# Designing a minibinder for a cellobiose transporter subunit

A tyrosine, part flat ring and part hydrogen-bonding hydroxyl, marks the binding site on the cellobiose phosphotransferase system IIB component from Bacillota. Hydrophobic and basic side chains share the site with it.

Target sequence: MLKIVICCGAGMSSSFLAQRLQREVEKRGLQDEINVDFYPLEAAGVANAKEKLENYDVAMCCPHLKIEVNQISKMFPDLKCALYIMPPKMYGTLYFDEVIQDAKDVKEAFDKTHMIPFHFPGEENPLMIRRCEAYRNRHQHKYD

Starting binder, 93 residues: GFENLSEQQKEDVIELLDIFRDHAKLQLPILKESGKKEPLKAIKDNRKTMAKMIKELGLEEVQDEFDEMYDILEEMVKNGDPEKMKELIEAFQ

All structures and binding outcomes here are computed, and none has been measured. Each trial makes replacements in the running best, initially the starting binder. Residues belong to the binder unless identified as the target's.

## Trial 1

Lys52, in helix 2, rests against target Leu127. Is Lys52Arg predicted to harm or help the complex?

Prediction: It helps, and becomes the running best. Arg52 touches target Ile67 as well as Leu127, so its broader tip probably covers this patch better.

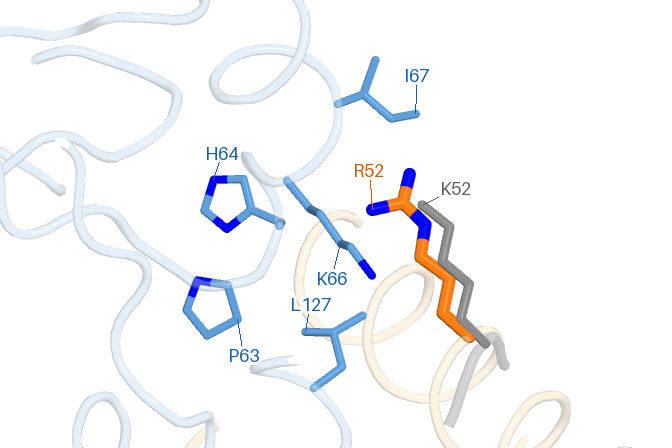
Lys52Arg, with the old side chain gray, the new one orange, and target residues including Ile67 and Leu127 blue. Only one of the repeated predictions is pictured each time, with dashes for its possible hydrogen bonds; the description keeps to bonds found in a majority of the models.

## Trial 2

Ile19, in helix 1, meets target Pro88 and Lys89; Thr49, in helix 2, grazes target Pro63, His64 and Leu127. Would predicted binding suffer with Ile19Tyr + Thr49Met?

Prediction: Yes, severely. No reliable complex emerges. Either larger side chain might crowd the interface.

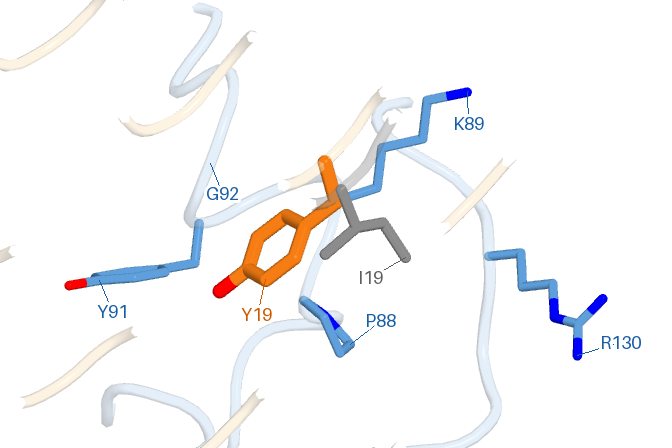
Ile19Tyr beside target Pro88, Lys89 and Tyr91.

## Trial 3

Glu15, in helix 1, forms a salt bridge with target Lys89 and touches target Arg130. Glu56, in helix 2, hydrogen-bonds to target Asn125. Is predicted binding increased, decreased or unchanged by Glu15Asp + Glu56Leu?

Prediction: Greatly decreased. The binder's placement becomes uncertain. Leucine's side chain cannot hydrogen-bond and aspartate has less reach; either could matter.

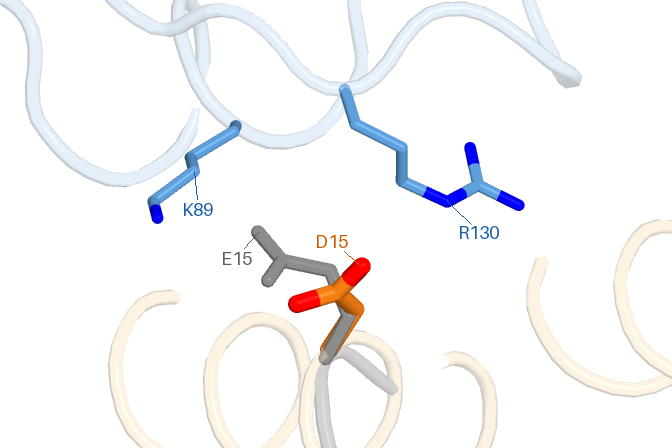
Glu15Asp laid onto the earlier pose, near target Lys89 and Arg130.

## Trial 4

The same glutamates still engage target Lys89, Arg130 and Asn125. How does predicted affinity change with Glu15Arg + Glu56Ser?

Prediction: It falls steeply, leaving no dependable pose. Arg15 may repel the target's basic residues, or Ser56 may be too short to reach its partner.

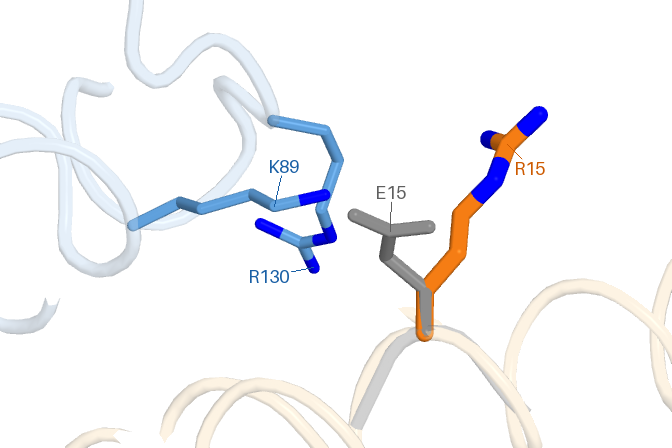
Glu15Arg laid onto the earlier pose, near target Lys89 and Arg130.

## Trial 5

Leu26, in helix 1, lies against target Leu17 and Tyr91; loop residue Glu38 touches target Met12. Does Leu26Tyr + Glu38Tyr give better predicted affinity than the running best?

Prediction: No, far poorer. The binder finds no convincing position. A ring may not fit where leucine sat, though this trial cannot separate the replacements.

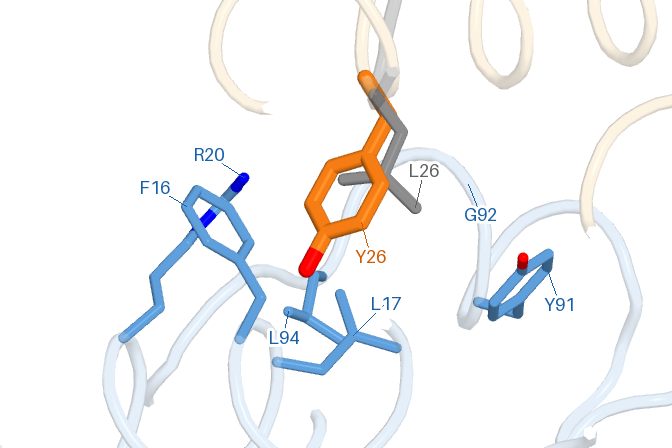
Leu26Tyr laid onto the earlier pose, near target Leu17 and Tyr91.

## Trial 6

Asp45, in helix 2, contacts and hydrogen-bonds to target His64, close to the like charge of target Glu42. Is Asp45Tyr harmful or helpful to the modelled complex?

Prediction: Very harmful, with no trustworthy pose. Added bulk or loss of the hydrogen bond probably outweighs any relief from repulsion.

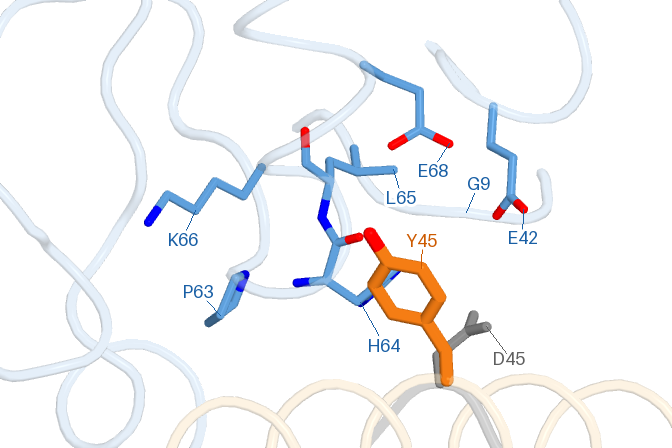
Asp45Tyr laid onto the earlier pose, near target Glu42 and His64.

## Trial 7

Leu57, in helix 2, leans on target Met128. Would predicted binding suffer with Leu57Met?

Prediction: Yes, badly. The binder cannot be placed reliably. Both side chains are hydrophobic, and the contacts do not explain so large a loss.

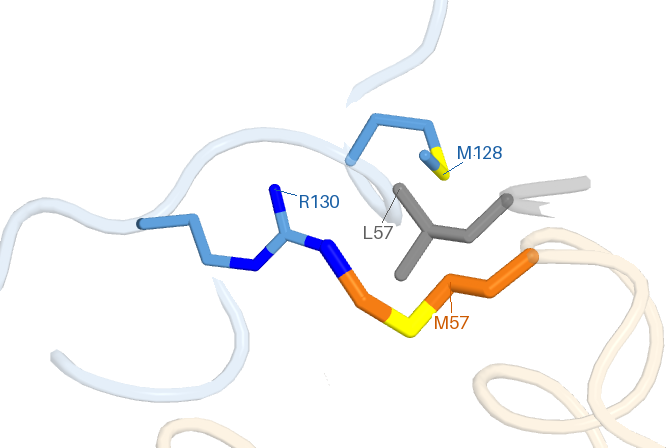
Leu57Met beside target Met128 and Arg130.

## Trial 8

Pro29, in helix 1, touches target Phe16; Met53, in helix 2, touches target Pro88. Does Pro29Ile + Met53Glu leave predicted binding increased, decreased or unchanged?

Prediction: Sharply decreased, and the arrangement is uncertain. Putting a charge against the target's nonpolar proline is a plausible cause, although Ile29 may contribute.

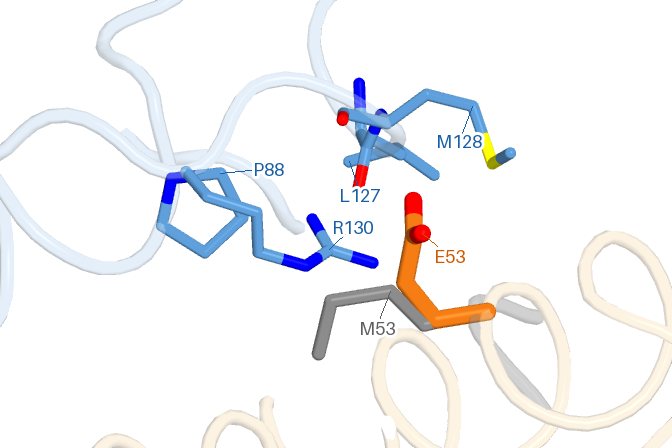
Met53Glu laid onto the earlier pose, near target Pro88, Leu127 and Met128.

## Trial 9

Leu26 contacts target Leu17 and Tyr91, while Met53 contacts target Pro88. What happens to predicted affinity with Leu26Ile + Met53Phe?

Prediction: It drops heavily, and no clear pose remains. Both positions stay hydrophobic, suggesting that shape matters at one or both.

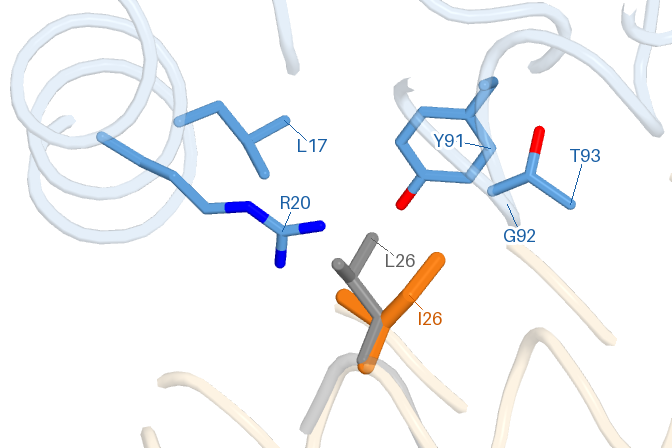
Leu26Ile laid onto the earlier pose, near target Leu17 and Tyr91.

## Trial 10

Pro29 sits against target Phe16; Met76, in helix 3, has no consistent target contact. Does Pro29Glu + Met76Tyr beat the running best in predicted affinity?

Prediction: Yes, and both replacements carry forward. Glu29 forms a salt bridge with target Arg20, while Tyr76 gains no steady partner. Asp18 and Asp22 take over the bridge to target Lys89 from Glu15, and Glu33 meets target Phe16. The new charge pairs may explain the gain, but neither replacement is tested alone.

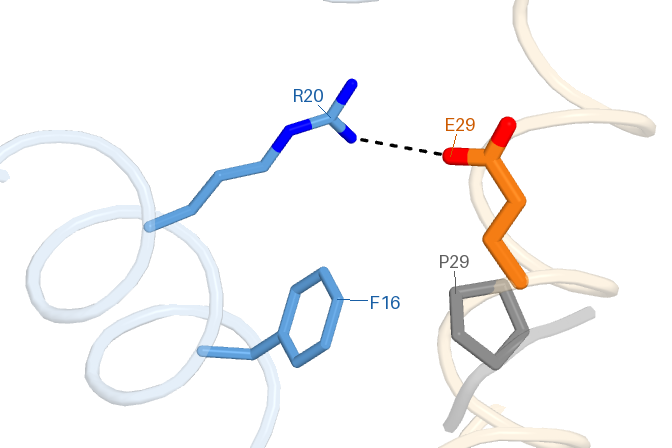
Pro29Glu beside target Phe16 and Arg20.

## Trial 11

Ile14, in helix 1, makes no lasting target contact. Is Ile14Arg expected to harm or help the complex?

Prediction: Neither; the running best stays. Arg14 also lacks a partner, which may explain the tolerance. Asp18 loses its bridge to target Lys89 and Asn46 its packing against target Tyr91, at no evident cost.

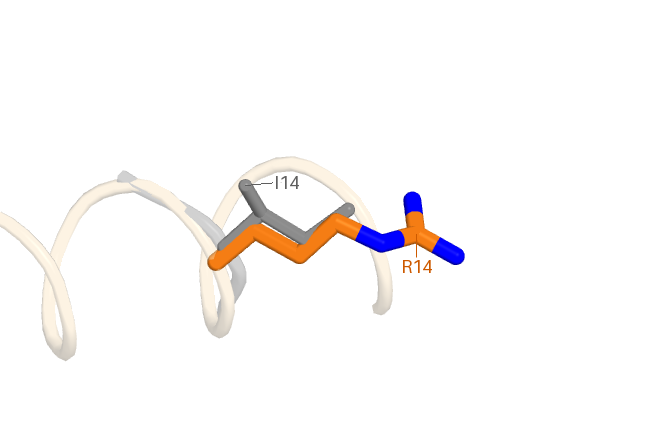
Ile14Arg, with no target residue close enough to draw.

## Trial 12

Met53 now nestles among target Pro88, Leu127 and Met128. Would Met53Asp make predicted binding suffer?

Prediction: Yes, greatly. The complex has no reliable arrangement. A short, charged side chain probably cannot fill this oily patch or repay the cost of shedding water.

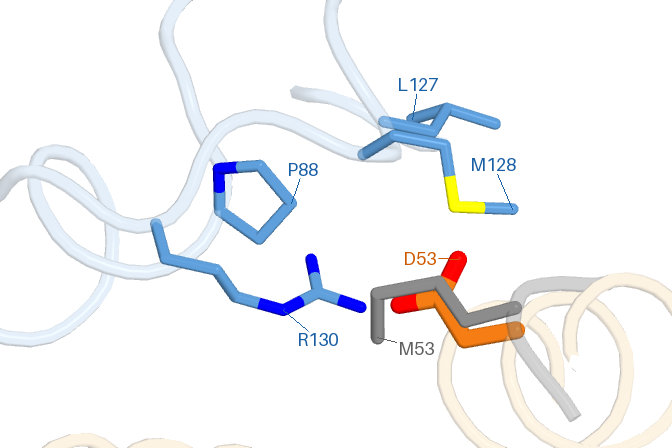
Met53Asp beside target Pro88, Leu127 and Met128.

## Trial 13

Glu38 reaches from its loop to target Met12. Is predicted binding increased, decreased or unchanged by Glu38Tyr?

Prediction: Essentially unchanged, and the replacement is not kept. Tyr38 preserves the contact. This points to Leu26Tyr as the problem in trial 5, although the surrounding design has since changed.

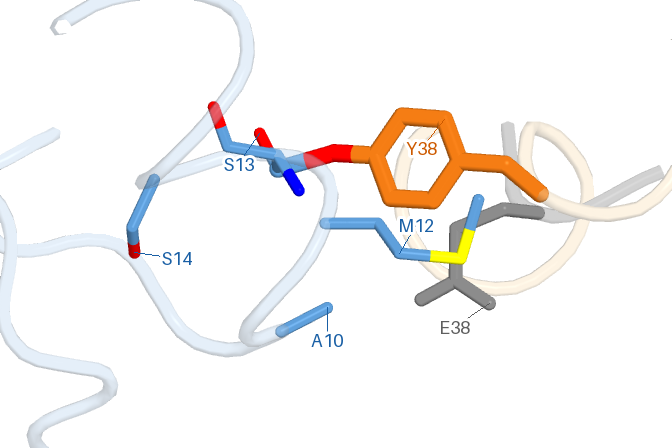
Glu38Tyr beside target Met12 and Ser13.

## Trial 14

Asp22, in helix 1, pairs with target Lys89 and touches target Gly92 and Thr93. How does Asp22Glu change predicted affinity?

Prediction: It falls sharply. Glu22 keeps the packing but loses the salt bridge. Glu15's bridge to target Arg130 and Asn46's packing against target Tyr91 also disappear. With charge conserved, extra length is the likely difficulty.

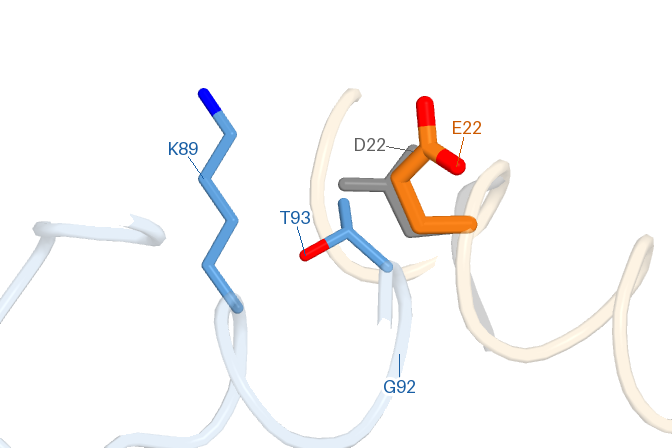
Asp22Glu beside target Lys89, Gly92 and Thr93.

## Trial 15

Glu29 pairs with target Arg20; Ala42, in helix 2, brushes target Ser13. Does Glu29Asp + Ala42Ser improve on the running best's predicted affinity?

Prediction: No, it is about equal, and neither replacement is kept. Asp29 retains the salt bridge, and Ser42 lightly contacts target Ser13 and Tyr91. Either acid seems to serve at position 29.

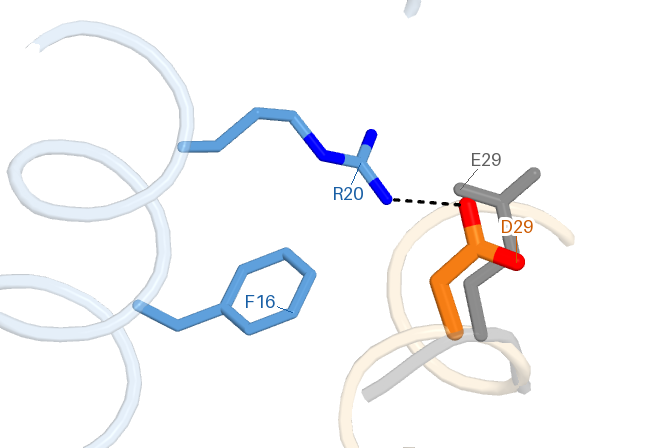
Glu29Asp beside target Phe16 and Arg20.

## Trial 16

Glu56 hydrogen-bonds to target Asn125 and rests on target Met128. Is Glu56Tyr harmful or helpful to the computed complex?

Prediction: Very harmful. Tyr56 touches both residues without the hydrogen bond. Ser34 gains contact with target Phe16, but Asp22 loses its bridge to target Lys89, and Asn46 parts from target Tyr91. Glutamate's polar interaction seems important, consistent with trials 3 and 4.

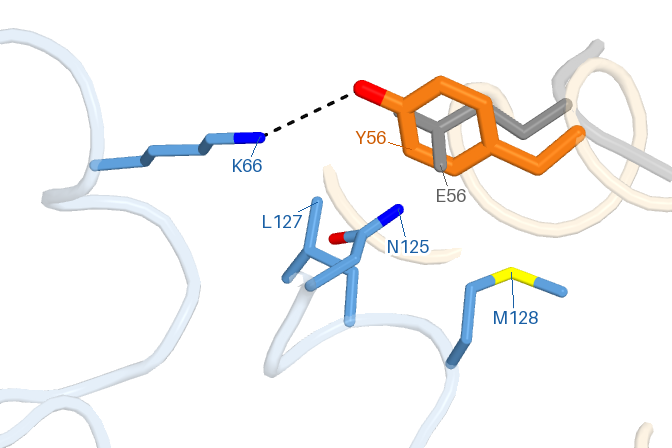
Glu56Tyr beside target Lys66, Asn125 and Met128.

## Trial 17

Ala42 only skims target Ser13. Would predicted binding suffer with Ala42His?

Prediction: Yes, severely. His42 contacts target Ser13, Leu17 and Tyr91, hydrogen-bonding to the last, and other contacts appear elsewhere. However, His23 loses its packing and hydrogen bond with target Pro88, and Asp22 leaves target Gly92. The larger residue may displace helix 1 from more valuable interactions.

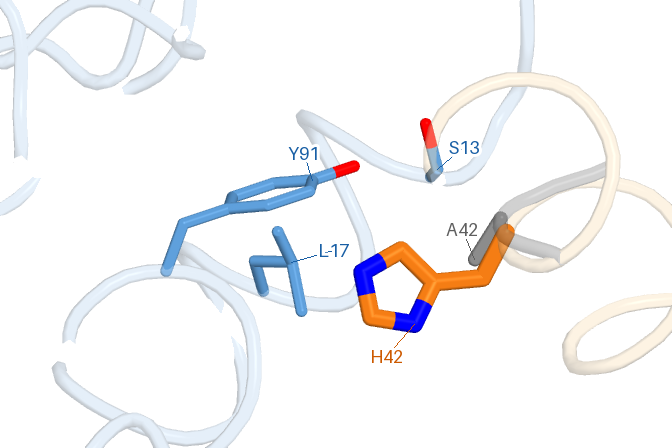
Ala42His near target Ser13, Leu17 and Tyr91, with the old binder laid onto the new pose.

## Trial 18

Asp18, in helix 1, bridges to target Lys89; Leu57 touches target Met128. Does Asp18Arg + Leu57Gln leave predicted binding increased, decreased or unchanged?

Prediction: Roughly unchanged, so the running best stays. Arg18 has no steady partner, while Gln57 retains target Met128 and hydrogen-bonds to target Arg130. Glu15 switches its bridge from target Arg130 to target Lys89, which Asp22 releases, and Glu56 leaves target Met128. Gains and losses may cancel.

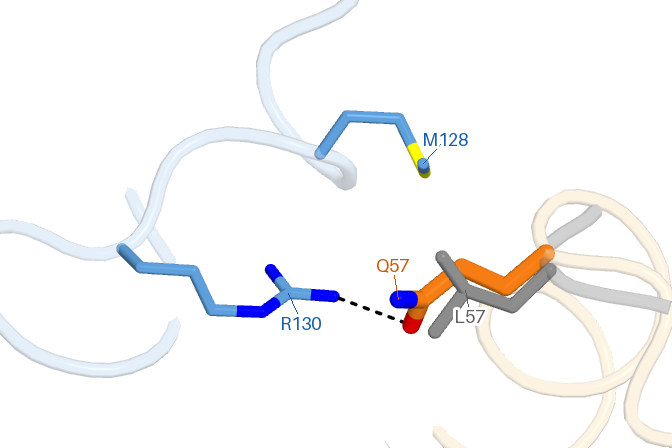
Leu57Gln beside target Met128 and Arg130.

## Trial 19

Glu15 lies along target Arg130 and forms a salt bridge with it; Glu38 touches target Met12. Does Glu15Phe + Glu38Val give better predicted affinity than the running best?

Prediction: Yes, and both are kept. Phe15 lies against target Arg130, which now pairs with Asp12; Val38 has no stable contact. Leu26 gains target Gly92, and Glu33 trades target Phe16 for a bridge to target Arg20. His23 and Asn46 lose packing against target Pro88 and Tyr91, respectively. An aromatic ring can suit arginine's flat, charged end, but either replacement could drive the gain.

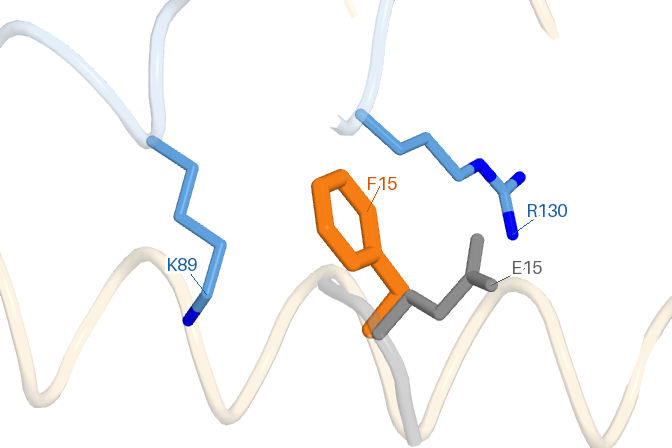
Glu15Phe beside target Lys89 and Arg130.

## The resulting design

The overall best carries Glu15Phe + Pro29Glu + Glu38Val + Lys52Arg + Met76Tyr. Its predicted binding is far better than the starting binder's, and its interface is modelled with confidence.

Final sequence: GFENLSEQQKEDVIFLLDIFRDHAKLQLEILKESGKKVPLKAIKDNRKTMARMIKELGLEEVQDEFDEMYDILEEYVKNGDPEKMKELIEAFQ

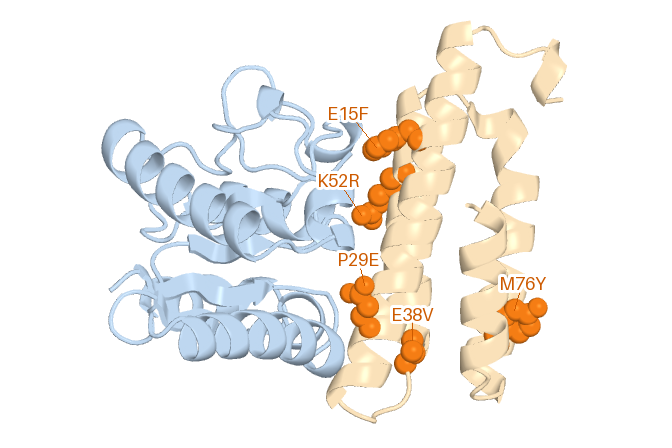
The final complex, with the target pale blue, the binder pale orange and side chains that differ from the start as orange spheres.

## What this target wants

Along helix 1, the predictions favor acids facing the target's basic residues: aspartate at 22 for target Lys89, and either acid at 29 for target Arg20. Target Arg130 accommodates Phe15 with Asp12 nearby. Ile19, His23 and Leu26 cover the patch around target Pro88 and Tyr91, with His23 hydrogen-bonding to the proline's backbone.

Along helix 2, they favor Asp45 at target His64, arginine at 52 across target Ile67 and Leu127, hydrophobic Met53 at target Pro88, and Glu56 at target Asn125. Position 42 does best small. Position 57 is less clear: methionine fares poorly, while glutamine is tolerated alongside another replacement. Elsewhere, positions 14 and 38 appear permissive.

The predictions argue against an acid at 53, a longer acid at 22, and bulky rings at 42, 45 and 56. Paired replacements also suggest caution about reshaping 19 or 26. Extra contacts appear to be a poor trade when they disturb those around target Pro88.